Designing a nanobody against a thioredoxin-like fold protein from Candidatus Desantisbacteria

Target, a thioredoxin-like fold domain-containing protein (possibly a single domain of it): MVVKIFGKDSCDVCKSMQEKFKIFLEHWNIAGRVEVKYHSIDTVDGLAEAALQDATNVPAIIIEKGGQELIRWQGRAVESKEFKPHFESLIKEGSLNLNK

Starting nanobody (VHH): EVQLVESGGGLVQPGGSLRLSCAASGFLFRLFEMSWVRQAPGKGLEWVATISLDGSSTDYVDSVKGRFTISRDNAKKSLYLQMNSLRAEDTAVYYCAREVDDYDFFVYRGQGTLVTVSS

Predicted starting complex, target first:
């Protein structure tokens, strides 16, 4: 599975959403099975990818499985309750209870 | 560095009220769900309440529903817990926590503030 995040260098929310996804994927012990890709629209390649995906309203977050889009959010931060359901099968397969 | 600093604990009689505060720094506070958790003497951590990013959605453990109110002020990077109708079983160290998961609670939390409810 891939999490695509589109942002820009001046966007603290965009960078913070990348960090938020990494924190949750590590907590669920699935970080090795989910790739988080950050695309900056301040770069030629990142802007081209954002235009191709119609994802220029940053922060834009797209979850893909097998090259197919499952869901997207644009123009706002995303709560964990909104994105967790898309990882539940991976969480069940790879579950290790983290005790802190 | 992430820091969470709780305050407002103290000694109170049953039926009394306290308001807890938490000052957050080192992360973009408005982007994280926030929680209060507590640890009674000799017990494990118990989840108490959670609040959504903009404060529009709240959830509570059954034992505190109707007595406790969680709130946040994103401009001040602060989290609050209004505790009314306090009972002896509410005696605990209360922690402000950055919410990560609703099953195995894994959070950054502060050092806590002690609430003692005793005659």
């Amino acid at each position: 599975m891939v999490v695509k995040i589109f942002g820009k260098d001046s966007c603290d929310v965009c960078k913070s959403m990348q960090e938020k996804f990494k924190i949750f994927l590590e907590h669920w012990n699935i970080a090795g099975r989910v790739e988080v890709k950050y695309h900056s629209i301040d770069t030629v390649d990142g802007l081209a990818e954002a235009a191709l995906q119609d994802a220029t309203n940053v922060p834009a977050i797209i979850i893909e499985k097998g090259g197919q889009e499952l869901i997207r959010w644009q123009g706002r931060a995303v709560e964990s309750k909104e994105f967790k359901p898309h990882f539940e099968s991976l969480i069940k397969e790879g579950s290790l209870n983290l005790n802190k | 560095e992430v820091q969470l600093v709780e305050s407002g604990g103290g000694l109170v009689q049953p039926g009394g009220s306290l308001r807890l505060s938490c000052a957050a720094s080192g992360f973009l506070f408005r982007l994280f769900e926030m929680s209060w958790v507590r640890q009674a003497p000799g017990k494990g951590l118990e989840w108490v309440a959670t609040i959504s990013l903009d404060g529009s959605s709240t959830d509570y453990v059954d034992s505190v529903k109707g007595r406790f109110t969680i709130s946040r002020d994103n401009a001040k990077k602060s989290l609050y817990l209004q505790m009314n109708s306090l009972r002896a079983e509410d005696t605990a160290v209360y922690y402000c926590a950055r919410e990560v998961d609703d099953y195995d609670f894994f959070v950054y939390r502060g050092q806590g503030t002690l609430v003692t409810v005793s005659s």

The site on the target is mostly helical, running along one face from Asp12 to Trp28 and taking in Ser80, Lys81, Lys84 and the loop residues Ala77 and Glu79. Initially the binder's CDR1 lies across Val13, Lys20 and Ile23, CDR2 meets Glu79, and CDR3 reaches Phe24, Trp28 and Lys84. Residues are numbered sequentially along each chain, not by an antibody scheme.

All structures and binding effects here are computed rather than measured, and may be mistaken. Each mutant is made from and compared with the working design, the best binder so far.

1. What happens when serine 52 changes to arginine and phenylalanine 105 to valine? Predicted binding is weaker. The binder's Ser52 only grazes target Glu79, and its Phe105 has no stable contact. The mutant cannot be placed reliably on the target, and these sparse contacts do not explain why.

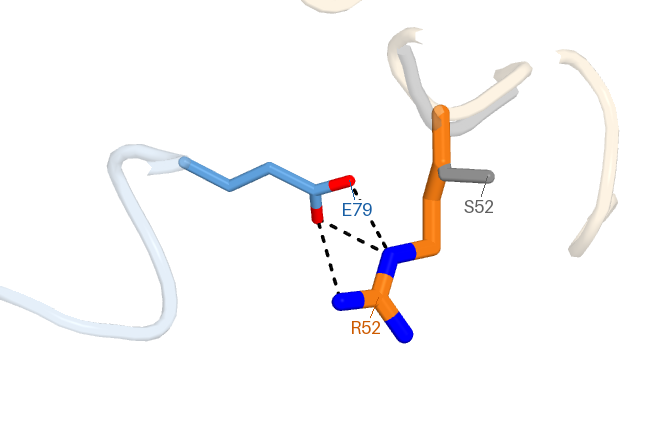
Serine 52 to arginine beside target Glu79, with the old side chain gray, the new one orange and target residues blue. Dashes in these pictures mark polar contacts in a single prediction; the text goes by what most predictions agree on, which may be fewer bonds.

2. How do phenylalanine 32 to aspartate and valine 100 to phenylalanine fare? The pair is computed to be unfavorable. Binder Phe32 rests against target Lys20 and Ile23, and binder Val100 against target Phe24 and His27. No dependable complex emerges, perhaps because a carboxylate suits the nonpolar patch poorly or the new ring is too bulky.

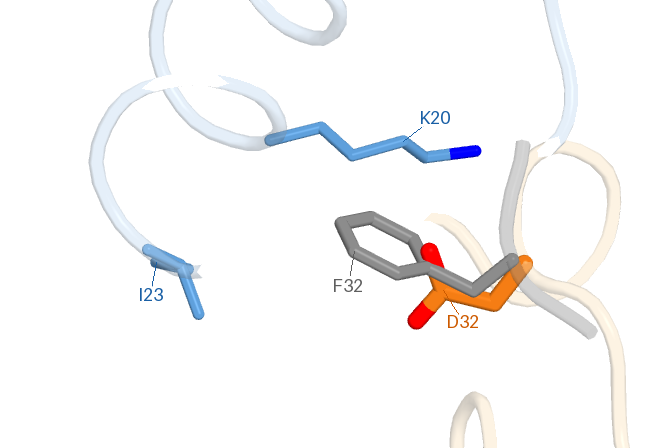
Phenylalanine 32 to aspartate, with target Lys20 and Ile23.

3. What follows from phenylalanine 32 to tryptophan, serine 52 to asparagine and valine 107 to glycine? Predicted affinity rises, and this becomes the working design. In CDR1, the larger ring keeps target Lys20 and Ile23 and adds Phe24. In CDR2, Asn52 hydrogen-bonds to target Glu79, although neighboring Leu53 loses its backbone bond there. Position 107 makes no lasting contact either way. The new contacts plausibly help, but no change is tested alone.

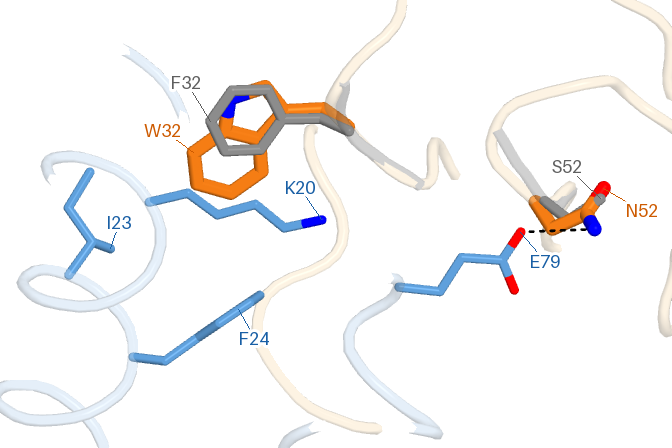
Phenylalanine 32 to tryptophan and serine 52 to asparagine, with target Lys20, Ile23, Phe24 and Glu79.

4. What about arginine 30 to asparagine, leucine 31 to valine and glutamate 33 to aspartate, all in CDR1? Predicted affinity falls. Position 30 loses a faint contact with target Val13, and position 31 trades target Ser16 for Ala77. Binder Asp33, probably too short, gives up the salt bridge to target Lys20 and the hydrogen bonds to Ser80, which may be the main cost.

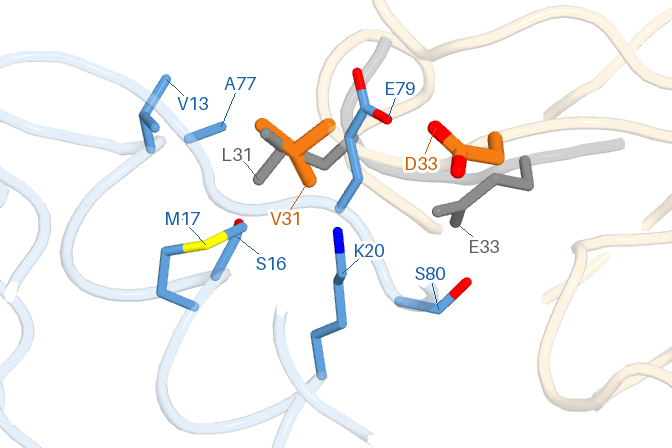
Leucine 31 to valine and glutamate 33 to aspartate, with target Val13, Lys20, Glu79 and Ser80.

5. How does the binder respond to leucine 28 to asparagine and tryptophan 32 to glutamine? Predicted binding is much weaker. Binder Leu28 covers target Asp12, Val13 and Ser16, while the tryptophan covers Lys20, Ile23 and Phe24. Polar amides presumably cannot replace that hydrophobic surface, and the mutant's placement is uncertain.

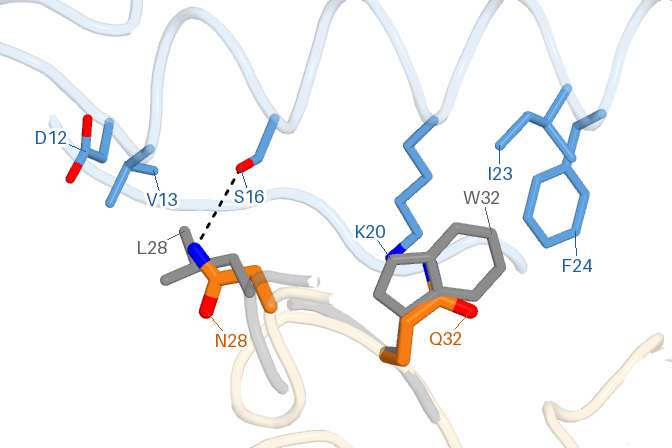
Leucine 28 to asparagine and tryptophan 32 to glutamine, with target Val13, Ser16, Ile23 and Phe24.

6. What is the effect of leucine 31 to alanine with leucine 53 to histidine? Predicted affinity increases greatly, making this the working design. Binder Ala31 gives up target Val13, Ser16 and Met17 but keeps its backbone hydrogen bond to Lys20. Binder His53 touches target Ala77 and hydrogen-bonds to Glu79, as binder Asn52 loses its own bond there. Among other shifts, CDR3 gains packing against target Phe24 and Trp28, so the smaller residue 31 may let the binder settle differently.

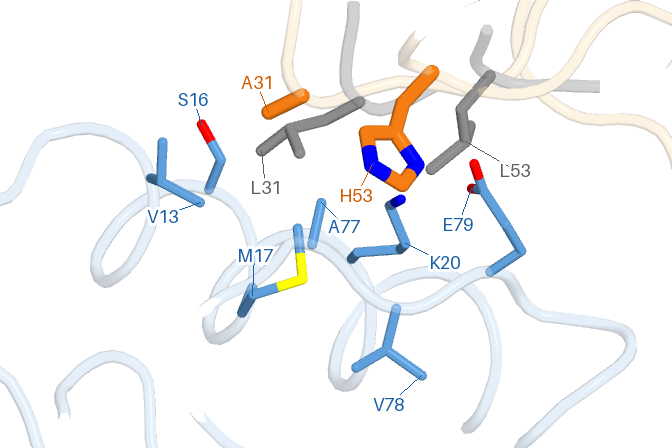
Leucine 31 to alanine and leucine 53 to histidine, with target Val13, Lys20, Ala77 and Glu79.

7. What do alanine 31 to isoleucine and aspartate 101 to glutamate do? They are predicted to be very damaging. The isoleucine adds contact with target Val13, Ser16, Met17 and Ala77. In CDR3, the longer acid keeps its bonds to target Trp28 and Lys84 but loses His27. Extra contact evidently need not mean a better fit.

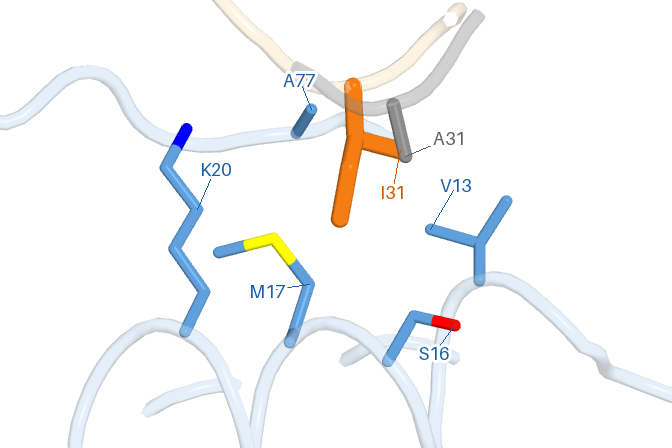
Alanine 31 to isoleucine, with target Val13, Ser16, Met17, Lys20 and Ala77.

8. How do tryptophan 32 to aspartate and phenylalanine 106 to serine turn out? Predicted affinity falls sharply, with no trustworthy bound arrangement. In the working design, the tryptophan lies on target Glu19, Lys20 and Ile23, and the CDR3 phenylalanine on Ile23, Phe24 and His27. Small polar replacements probably leave this nonpolar patch uncovered.

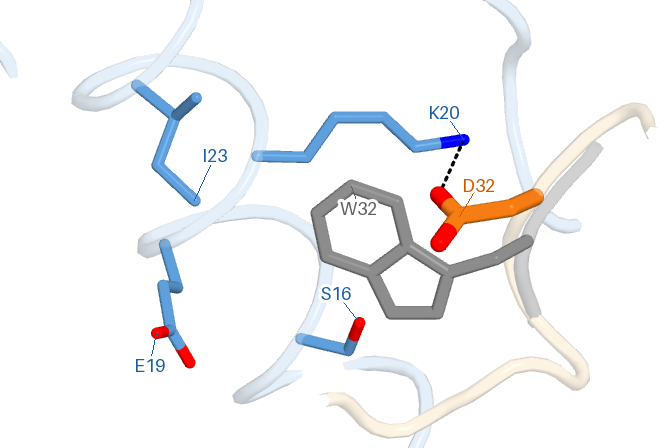
Tryptophan 32 to aspartate, with target Ser16, Glu19, Lys20 and Ile23.

9. What if alanine 31 to isoleucine comes with glutamate 99 to alanine? Predicted affinity decreases. The isoleucine again fills the space by target Val13 and Ala77, while binder His53 loses touch with Ala77, possibly through crowding. In CDR3, position 99 leaves target Ile23 and just brushes Phe24.

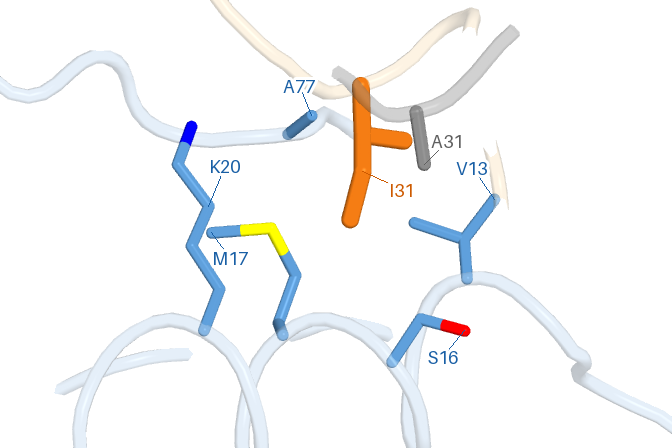
Alanine 31 to isoleucine, with target Val13, Met17 and Ala77.

10. What comes of alanine 31 to isoleucine, aspartate 101 to glutamate and tyrosine 103 to glycine? The combination is computed to be highly unfavorable. As in mutant 7, binder Ile31 gains packing around target Val13, and binder Glu101 loses target His27. Position 103 has no consistent contact before or after, and removing its ring does not rescue the other changes.

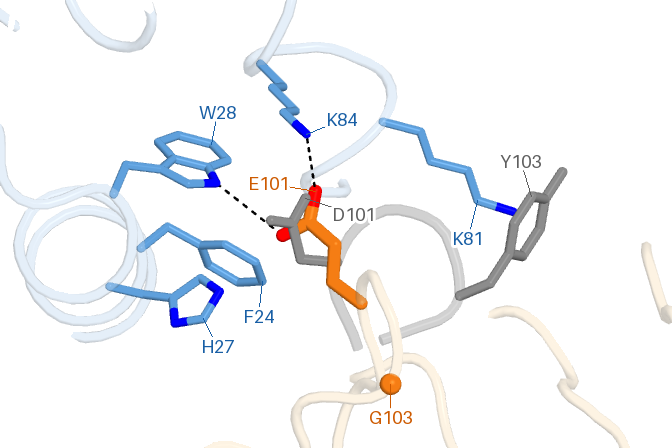
Aspartate 101 to glutamate and tyrosine 103 to glycine, with target His27, Trp28 and Lys84.

11. And alanine 31 to glycine, aspartate 101 to leucine and tyrosine 103 to asparagine? Predicted binding is far weaker. The backbone bond from position 31 moves from target Lys20 to Ser16, and position 103 still has no steady partner. Leucine touches target Ser80 and Lys84 but cannot supply aspartate's salt bridge to Lys84 or its hydrogen bonds to His27 and Trp28, a likely part of the cost.

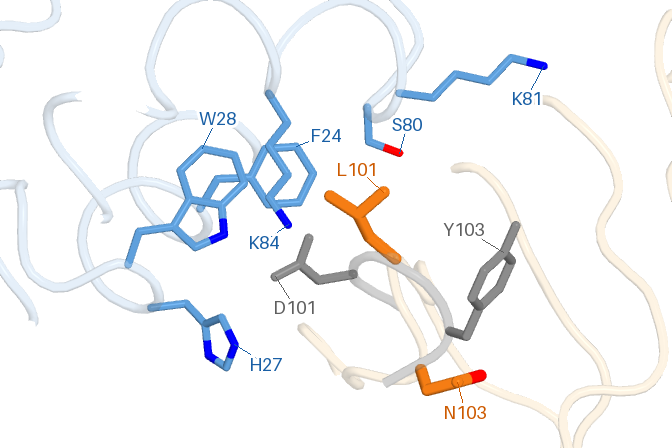
Aspartate 101 to leucine and tyrosine 103 to asparagine, with target His27, Trp28, Ser80 and Lys84.

12. What results from leucine 28 to isoleucine and aspartate 102 to arginine? The pair is predicted to be damaging. The isoleucine exchanges target Val13 for Ser16. In CDR3, the arginine forfeits a salt bridge to target Lys84 and brings positive charge near Lys81, where repulsion is plausible.

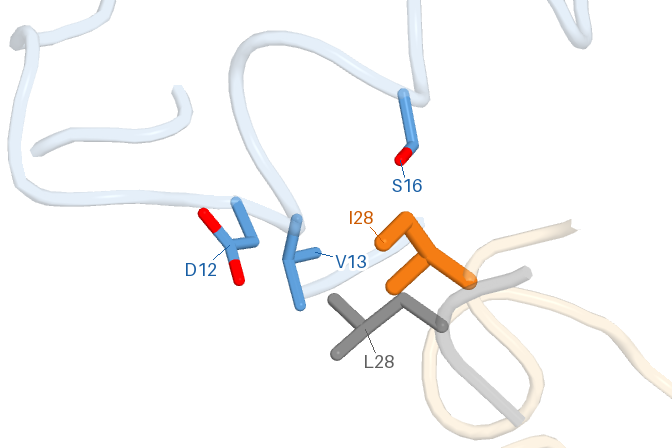
Leucine 28 to isoleucine, with target Asp12, Val13 and Ser16.

13. How do leucine 28 to tryptophan, tryptophan 32 to tyrosine and aspartate 102 to tryptophan fare? Predicted affinity decreases steeply. The original side chains provide packing from target Asp12 to Ile23 and a salt bridge to Lys84. Tryptophan cannot form that bridge, but without a reliable modelled complex, the part played by each ring is unknown.

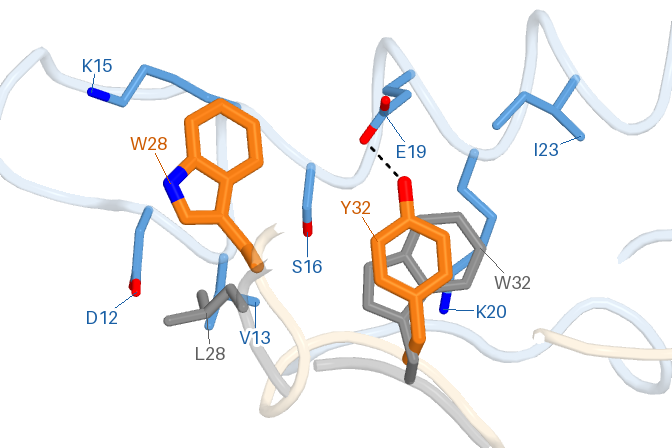
Tryptophan 32 to tyrosine and leucine 28 to tryptophan, with target Asp12, Val13, Lys20 and Ile23.

14. What happens with tryptophan 32 to tyrosine and phenylalanine 106 to serine? This mutant is computed to be strongly unfavorable, and its position on the target is unresolved. Both original rings contact target Ile23. Keeping position 32 aromatic is apparently not enough when the CDR3 ring is removed.

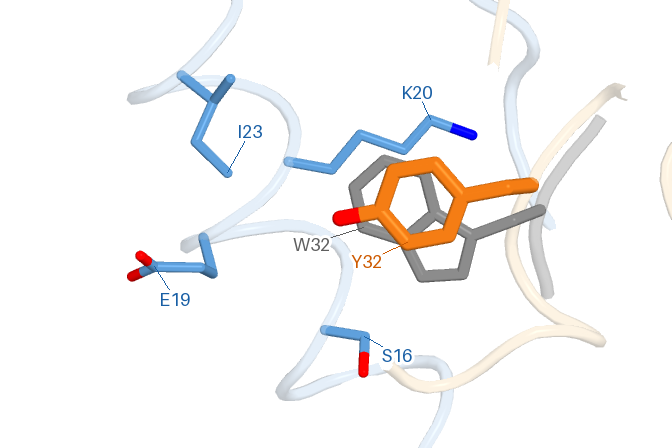
Tryptophan 32 to tyrosine, with target Ser16, Glu19, Lys20 and Ile23.

15. What about alanine 31 to tyrosine with histidine 53 to valine? Predicted affinity falls a long way. The tyrosine spreads over target Asp12, Val13 and Ser16, possibly displacing binder Leu28, which loses that valine. Binder Val53 loses target Ala77 and the hydrogen bonds to Glu79, which suggests a loosened CDR2.

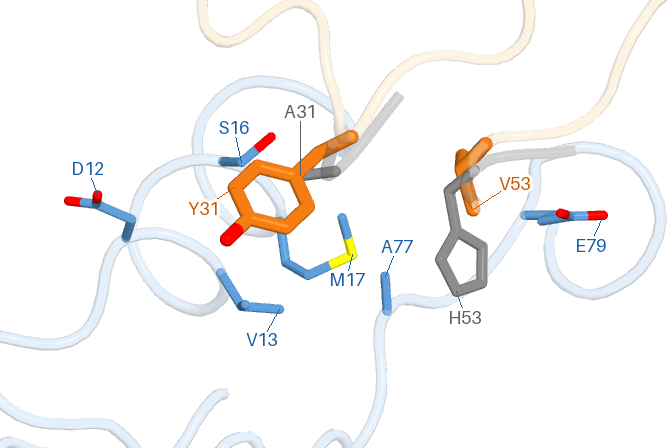
Alanine 31 to tyrosine and histidine 53 to valine, with target Asp12, Val13, Ala77 and Glu79.

16. What do glutamate 33 to tyrosine and tyrosine 103 to glycine bring? They are predicted to be severely damaging, and no convincing complex forms. Binder Glu33 sits against the like-charged target Glu79, while binder Tyr103 has no stable contact. Removing the acid might seem helpful, but a bulky ring may not fit there; the contacts leave the cause open.

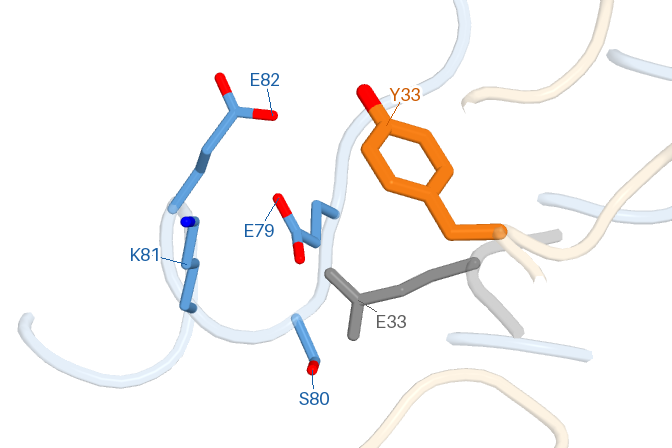
Glutamate 33 to tyrosine, with target Glu79, Ser80, Lys81 and Glu82.

17. How do histidine 53 to leucine and glutamate 99 to alanine turn out? They are predicted to be advantageous and enter the working design. The leucine lacks histidine's side-chain hydrogen bond but keeps target Ala77 and the backbone bond to Glu79. Position 99 withdraws from target Ile23, while binder Trp32 gains target Phe24 and a hydrogen bond to Ser16. Trimming the glutamate may give that ring room, offsetting binder Asp101's lost contacts with target His27 and Trp28. Since mutant 9 also carries Ala99, its isoleucine looks the likelier liability.

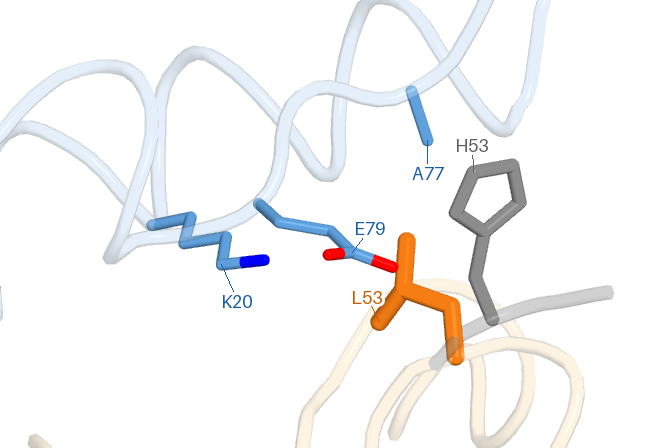
Histidine 53 to leucine, with target Lys20, Ala77 and Glu79.

18. What follows from leucine 28 to isoleucine and asparagine 52 to glutamate? Predicted binding is much weaker. The isoleucine again loses target Val13. Binder Glu52 gains a salt bridge to target Lys81 but replaces a hydrogen bond to Glu79 with a close approach of like charges, which may outweigh that gain.

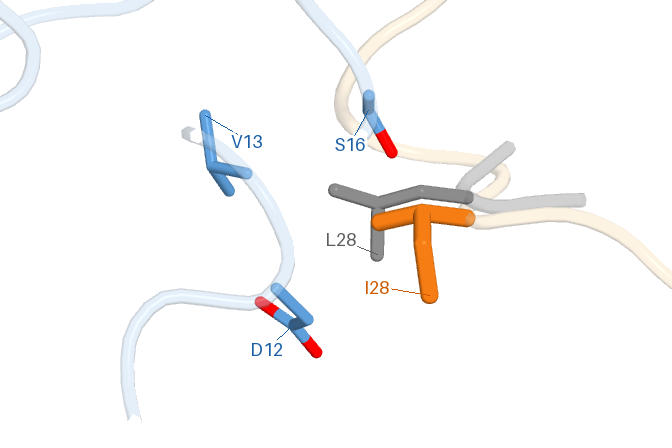
Leucine 28 to isoleucine beside target Asp12, Val13 and Ser16.

19. What is the effect of leucine 28 to serine with aspartate 102 to glutamate? Predicted affinity decreases. The serine hydrogen-bonds to target Asp12 but leaves Val13 and Ser16. The longer acid loses the salt bridge that aspartate now makes with target Lys81. Either loss could contribute.

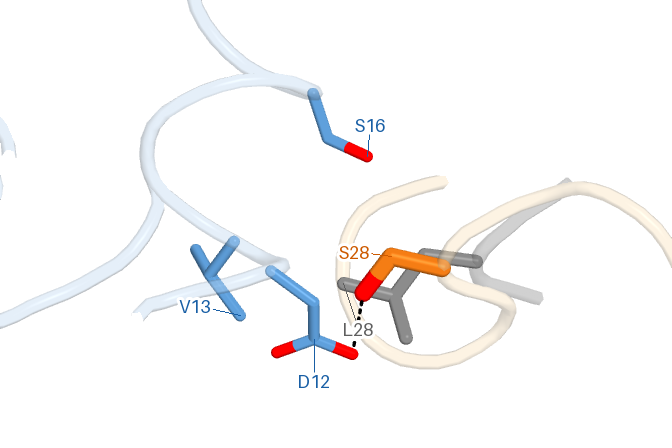
Leucine 28 to serine, with target Asp12, Val13 and Ser16.

The best design overall is mutant 17, with far stronger predicted binding than the starting nanobody. It carries leucine 31 to alanine, phenylalanine 32 to tryptophan, serine 52 to asparagine, glutamate 99 to alanine and valine 107 to glycine.

Final sequence: EVQLVESGGGLVQPGGSLRLSCAASGFLFRAWEMSWVRQAPGKGLEWVATINLDGSSTDYVDSVKGRFTISRDNAKKSLYLQMNSLRAEDTAVYYCARAVDDYDFFGYRGQGTLVTVSS

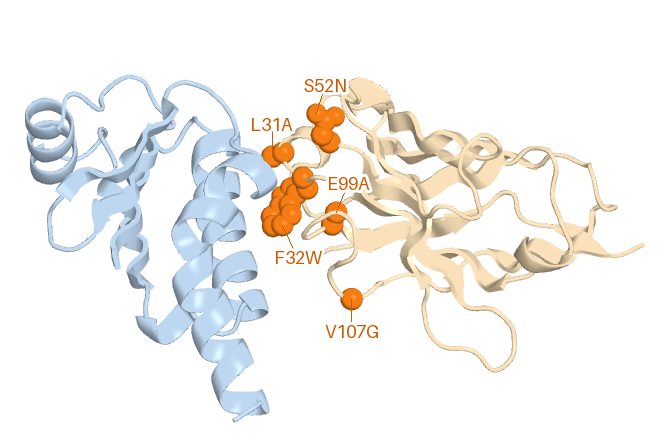
The final complex, with the target pale blue, the binder pale orange and side chains that differ from the start as orange spheres.

Because every mutant combines changes, the preference at each position is an inference. The predictions favor hydrophobic cover along the target's helical face: binder Leu28 over target Val13, and binder Trp32, Val100 and Phe106 over the patch formed by target Ile23, Phe24 and His27. They favor alanine at binder position 31, whose backbone bonds to target Lys20, and alanine at 99 when paired with leucine at 53.

Around that core, they favor polar groups of the appropriate length and charge. Binder Glu33 reaches target Lys20 and Ser80, and the short acids at binder positions 101 and 102 pair with target Lys84 and Lys81. Target Glu79 is suited by a neutral asparagine at binder position 52, with leucine or histidine at 53 maintaining a backbone hydrogen bond.

The predictions argue against polar replacements for the hydrophobic residues, large side chains at 31, a shorter or aromatic residue at 33, negative charge at 52, and lengthening or removing the acids at 101 and 102.